The starting design is a 71-residue helical minibinder set against a GntR family transcriptional regulator, with its second helix supplying much of the contact. All structures here are computed models, and all binding outcomes are predictions drawn from them rather than measurements.

Target: MLFRVDPASSVPLGDQIAACVRGALADGSAEPGERLPAARELADSLGVNVHTVLRGYQRLREEGLIELRRGRGAVIVPGVAAPDRARLVSRLREAAAEARELGLTEAEFLELARTSLS

Starting binder: MTAEEALELFRRRAERLAARFGNTPAGRALQRAAERASAYWYQGIPGDPENDRKFARALRRLKRLVRRYEQ

On the binder's first helix, Glu4 and Glu8 form salt bridges with target Arg61, while Arg11 and Arg12 pair with target Glu62. On the second, Glu35 pairs with target Arg55, and Tyr42 and Gln43 cover the target's hydrophobic Val50, Leu54 and Leu68. The binder's Trp41, Pro46, Asn51 and Asp52 gather around target Arg70.

Each variant carries two binder mutations and is compared with its parent, the best design so far.

## Variant 1

Q: With glutamate 8 to aspartate and glutamate 35 to aspartate, is the binder stronger or weaker than the start?

A: Much stronger, by prediction, and it becomes the parent. The shorter acids keep their salt bridges to target Arg61 and Arg55, and Asp35 adds a backbone hydrogen bond with target His51. Position 8 also stops crowding target Glu62 with a like charge, which may help.

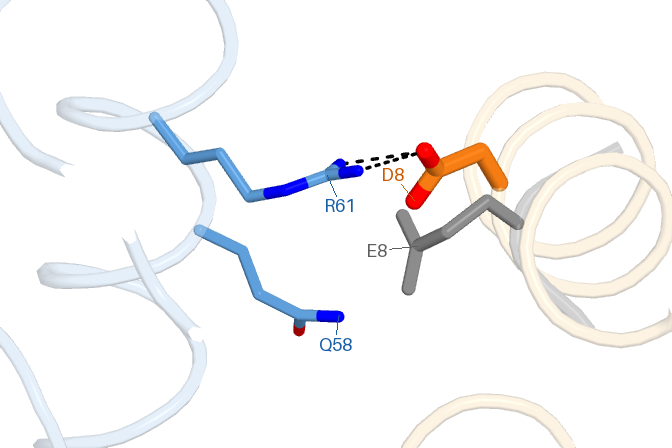
Glutamate 8 to aspartate beside target Gln58 and Arg61, with the old side chain gray, the new one orange and target residues blue. Here and below, any dashes link polar atoms that lie close in one sampled model; the text follows the consensus of the predictions, so the two can differ.

## Variant 2

Q: What happens to binding with glutamine 31 to methionine and aspartate 35 to glutamate?

A: It is predicted to fall sharply. Position 31 only grazes target Arg55 either way. Glu35 keeps the salt bridge but loses the hydrogen bond with target His51, suggesting that the acid's length matters.

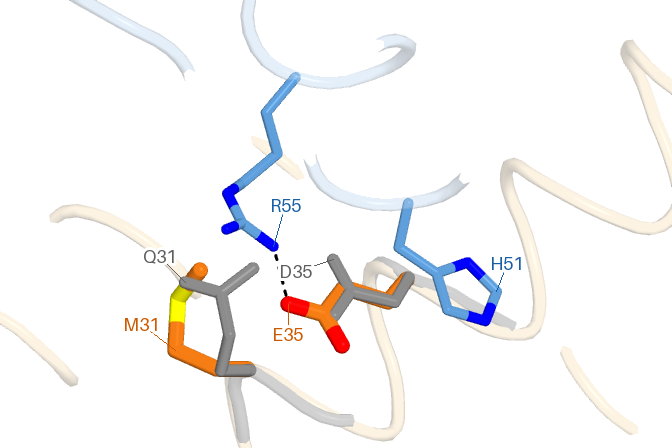
Aspartate 35 to glutamate and glutamine 31 to methionine, near target His51 and Arg55.

## Variant 3

Q: Do arginine 11 to histidine and tyrosine 40 to glutamine make a stronger binder?

A: No, a much weaker one in the model. His11 still rests on target Gln58 but, being shorter and mostly uncharged, loses the salt bridge to target Glu62. Position 40 stays peripheral, so the lost bridge is the likelier cause.

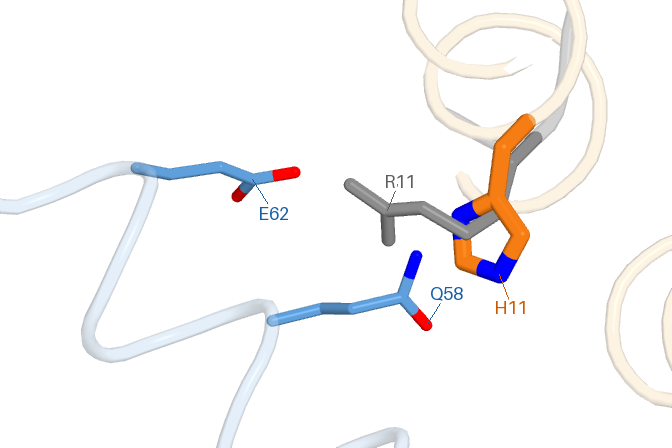
Arginine 11 to histidine, near target Gln58 and Glu62.

## Variant 4

Q: With aspartate 8 to asparagine and tyrosine 40 to leucine, is binding stronger or weaker?

A: Stronger, as computed, and both mutations carry forward. Asn8 trades the salt bridge for hydrogen bonds to target Gln58 and Arg61, and lies against that arginine. Leu40, like the tyrosine, only brushes target Arg70, so the neutral amide offers the more visible explanation.

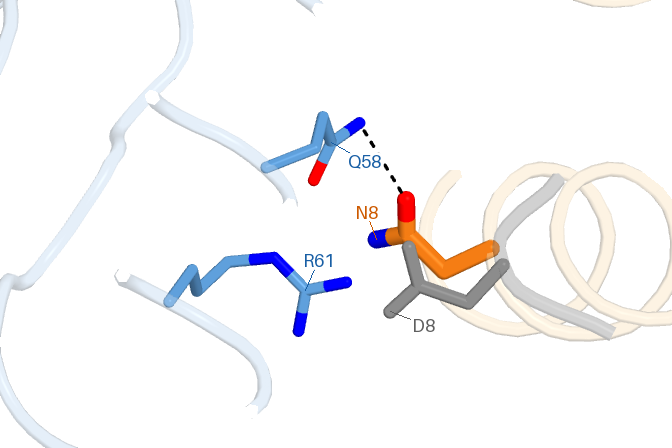
Aspartate 8 to asparagine, near target Gln58 and Arg61.

## Variant 5

Q: What happens to binding with tryptophan 41 to lysine and aspartate 52 to serine?

A: Predicted binding drops steeply, with no reliable placement of the binder. In the parent, Trp41 lies against target Arg70 while Asp52, on the third helix, pairs with its charge. Removing ring and acid while adding a positive charge plausibly repels that arginine.

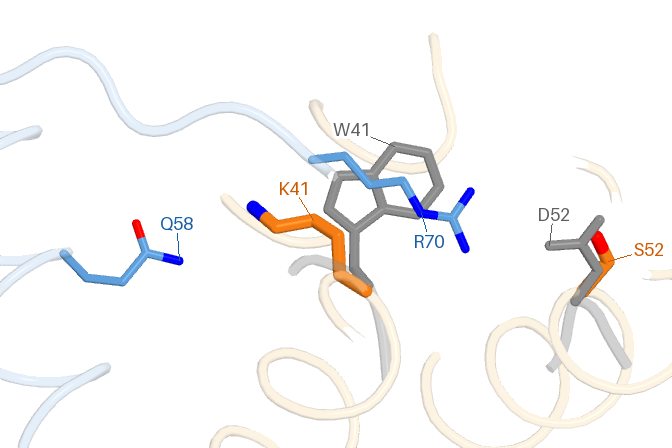
Tryptophan 41 to lysine and aspartate 52 to serine, overlaid on the parent's pose near target Gln58 and Arg70.

## Variant 6

Q: Do aspartate 35 to isoleucine and aspartate 52 to glycine strengthen binding?

A: No, it is expected to be far weaker, and the pose is uncertain. The parent's acids pair with target Arg55 and Arg70. Neither replacement can form a salt bridge, so two anchors probably disappear together.

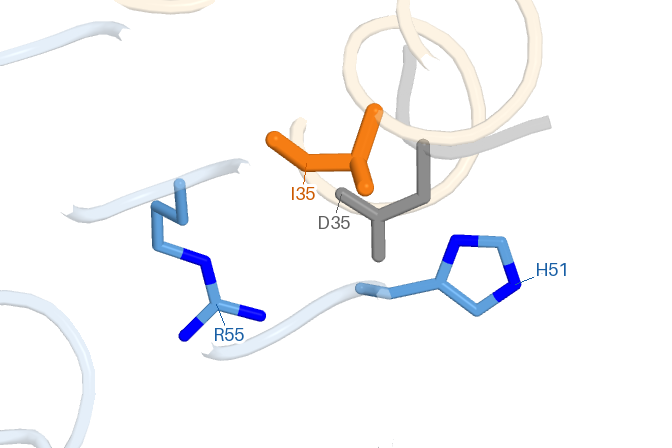
Aspartate 35 to isoleucine, near target His51 and Arg55.

## Variant 7

Q: With tyrosine 42 to glutamine and glutamine 43 to tryptophan, is the binder stronger or weaker?

A: Far weaker, by prediction, with no dependable arrangement. The parent's Tyr42 rests on target Leu68 and Arg69, and its Gln43 on target Arg40. Glutamine may cover the leucine poorly, and tryptophan may be too bulky next door.

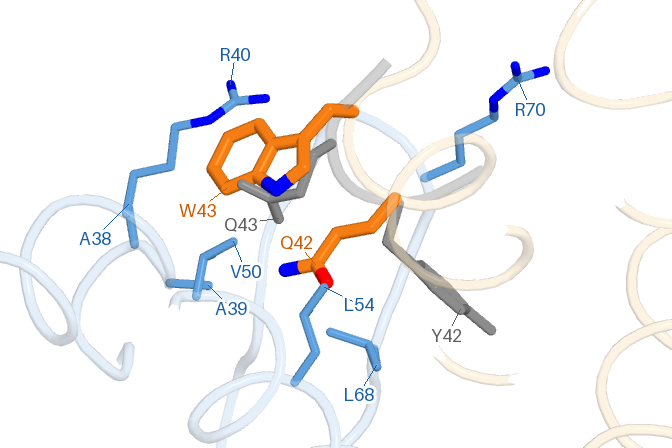
Tyrosine 42 to glutamine and glutamine 43 to tryptophan, overlaid on the parent's pose near target Arg40, Leu54 and Leu68.

## Variant 8

Q: What happens to binding with tyrosine 42 to isoleucine and proline 46 to valine?

A: Modelled binding falls a long way, and the binder cannot be placed with confidence. Gone are the ring against target Leu68 and the loop proline against target Arg70. Both replacements are hydrophobic, hinting that shape or loop rigidity matters too.

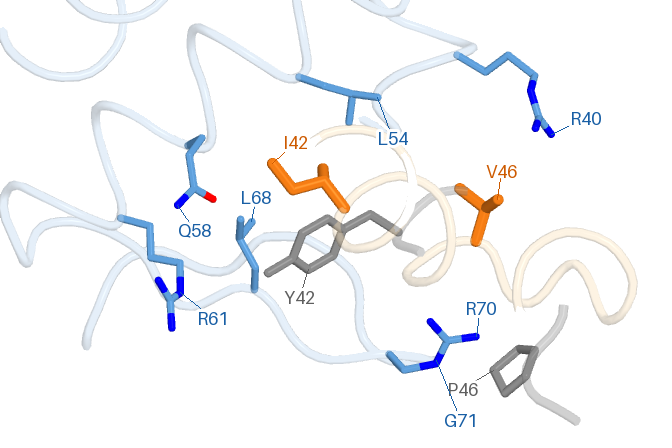
Tyrosine 42 to isoleucine and proline 46 to valine, near target Leu68, Arg70 and Gly71.

## Variant 9

Q: Do tryptophan 41 to phenylalanine and tyrosine 42 to phenylalanine make a stronger binder?

A: No, it is predicted to be much weaker. Phe41 preserves the contacts with target Arg70, and Phe42 stays on target Leu68 while exchanging target Arg69 for Gln58 and Gly71. Binder Asn8 loses some contact, but these changes do not readily explain so large a drop.

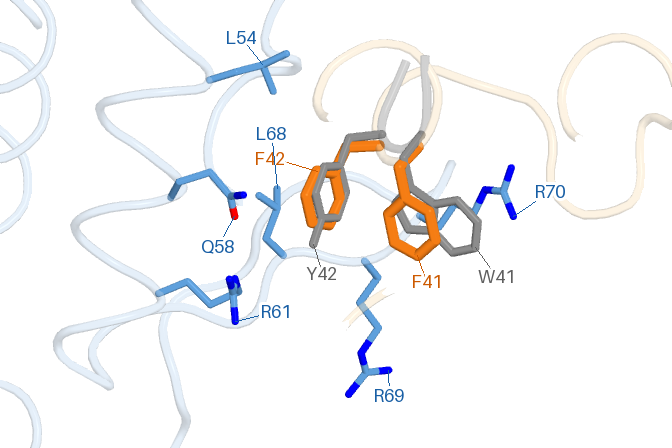
Tryptophan 41 and tyrosine 42 each to phenylalanine, near target Gln58, Leu68 and Arg70.

## Variant 10

Q: With glutamine 31 to tyrosine and alanine 39 to serine, is binding stronger or weaker?

A: Much weaker, as computed, although Tyr31 keeps the packing against target Arg55 and adds a hydrogen bond. Position 39 still only skims target Leu54, and binder Asn8 stops packing against target Arg61. Serine may suit its hydrophobic surroundings poorly, but the contacts leave the cause unclear.

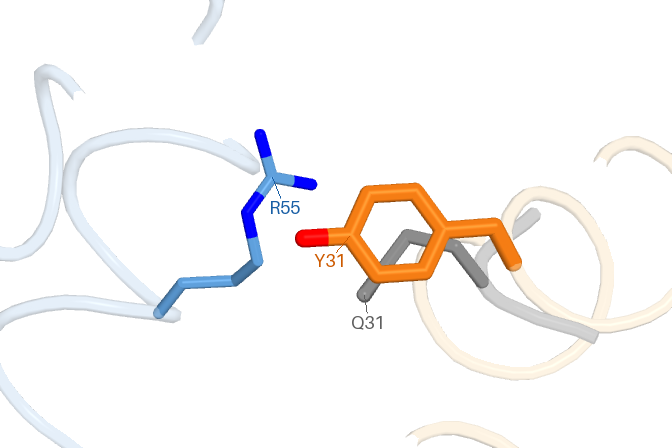
Glutamine 31 to tyrosine, near target Arg55.

## Variant 11

Q: What happens to binding with glutamine 43 to tryptophan and proline 46 to lysine?

A: It is expected to go down sharply. Lys46 still touches target Arg70, but Trp43 leaves target Arg40 for a patch including Leu54 and Tyr57. The binder shifts, gaining some contacts while losing Arg11's bridge to target Glu62 and Asn8's hydrogen bond to target Gln58. Fitting the large ring may displace the first helix.

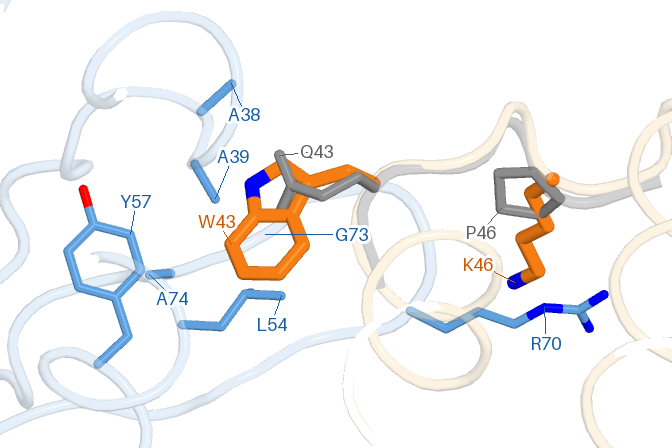
Glutamine 43 to tryptophan and proline 46 to lysine, with the parent overlaid on the new pose near target Leu54, Tyr57 and Arg70.

## Variant 12

Q: Do tyrosine 42 to phenylalanine and glutamine 43 to methionine strengthen binding?

A: No, the prediction is about equivalent, and the parent stays. Phe42 still covers target Leu68, while Met43 moves from target Arg40 to Val50 and Leu54. This hydrophobic contact may offset those that binder Asn8 loses.

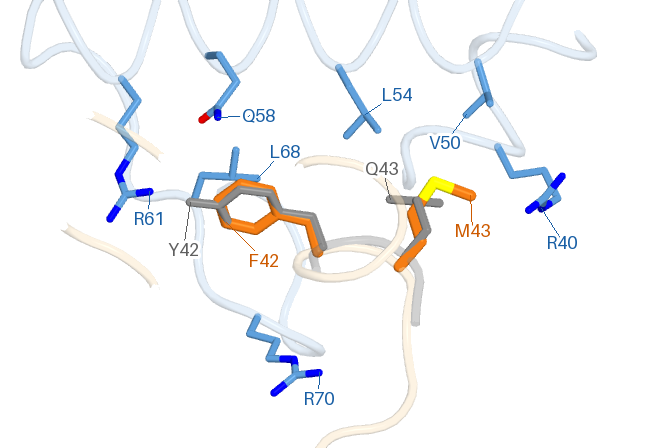
Tyrosine 42 to phenylalanine and glutamine 43 to methionine, near target Val50, Leu54 and Leu68.

## Variant 13

Q: With tryptophan 41 to phenylalanine and proline 46 to alanine, is the binder stronger or weaker?

A: Weaker, in the model. Phe41 holds on to target Arg70, but Ala46 loses the proline's steady contact with it. Two smaller side chains probably enclose that arginine less well.

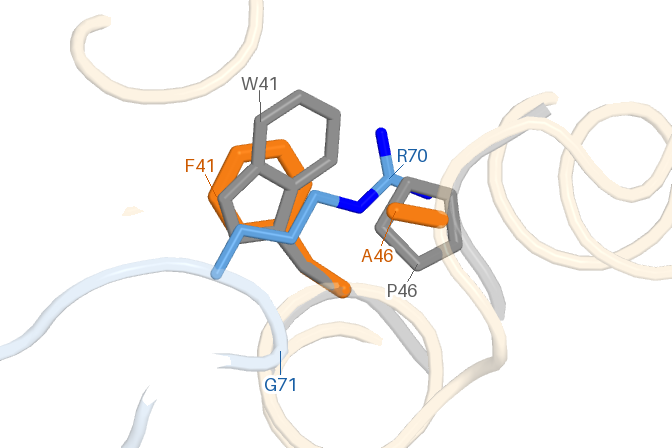
Tryptophan 41 to phenylalanine and proline 46 to alanine, near target Arg70 and Gly71.

## Variant 14

Q: What happens to binding with asparagine 8 to histidine and glutamine 43 to leucine?

A: It is predicted to go up, making this the new parent. Leu43 gives up a backbone hydrogen bond with target Arg40 but still lies against it, and now reaches target Val50 and Leu54, natural partners for a nonpolar side chain. His8 keeps the contacts with target Arg61, though not Gln58. The added hydrophobic packing plausibly helps, but neither mutation is tested alone.

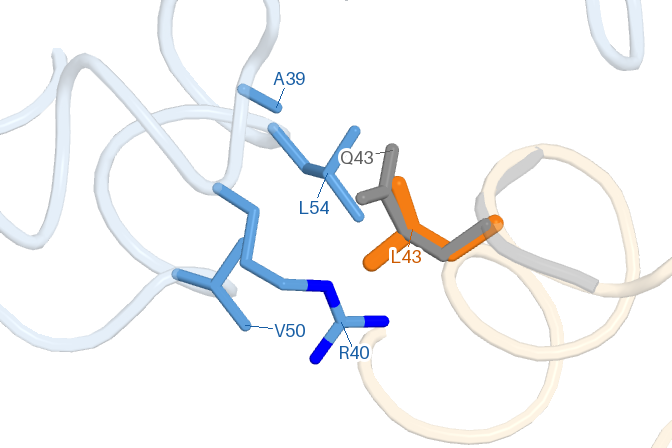
Glutamine 43 to leucine, near target Arg40, Val50 and Leu54.

## Variant 15

Q: Do aspartate 35 to leucine and serine 38 to asparagine make a stronger binder?

A: No, computed binding is far weaker, with no trustworthy pose. Leucine cannot replace Asp35's salt bridge to target Arg55. Ser38 lies just within reach of target Leu54 and Gln58, where a larger residue might crowd the interface.

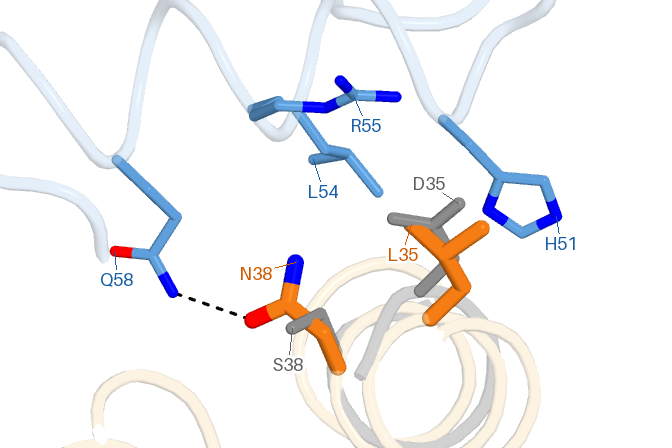
Aspartate 35 to leucine and serine 38 to asparagine, near target His51, Leu54, Arg55 and Gln58.

## Variant 16

Q: With leucine 43 to arginine and aspartate 52 to asparagine, is binding stronger or weaker?

A: Far weaker, by prediction, and the binder's placement is unresolved. Position 43 brings a charge to where leucine met target Arg40, Val50 and Leu54, and position 52 loses the charge that paired with target Arg70. Both changes probably suit this arginine-rich surface poorly.

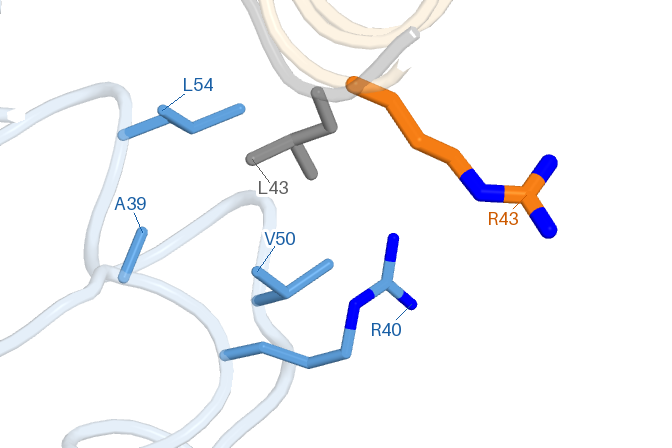
Leucine 43 to arginine, overlaid on the parent's pose near target Arg40, Val50 and Leu54.

## What the predictions favor

The best design is variant 14, predicted to bind far better than the start, with a confidently modelled interface. It differs from the start by His8, Asp35, Leu40 and Leu43.

Final binder: MTAEEALHLFRRRAERLAARFGNTPAGRALQRAADRASALWYLGIPGDPENDRKFARALRRLKRLVRRYEQ

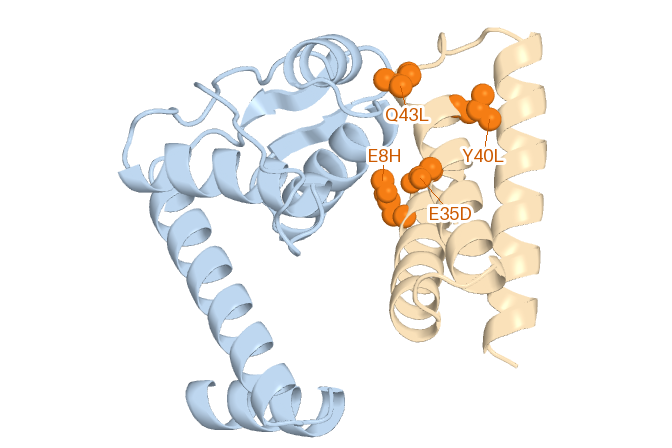
The final complex, with the target pale blue, the binder pale orange and side chains that differ from the start as orange spheres.

Because the mutations come in pairs, preferences at single positions are inferences. The predictions favor matched charges around a hydrophobic center: binder Asp35 and Asp52 for target Arg55 and Arg70, and binder Arg11 for target Glu62. Position 8 needs no charge, since histidine or asparagine can hydrogen-bond to target Arg61. In the center, they favor an aromatic ring at 42 against target Leu68 and a medium-sized nonpolar residue at 43 against target Val50 and Leu54, with binder Trp41 and Pro46 flanking target Arg70.

They argue against removing the acids at 35 and 52, lengthening the one at 35, shrinking Trp41, replacing Arg11 or Pro46, losing the ring at 42, or putting tryptophan or arginine at 43.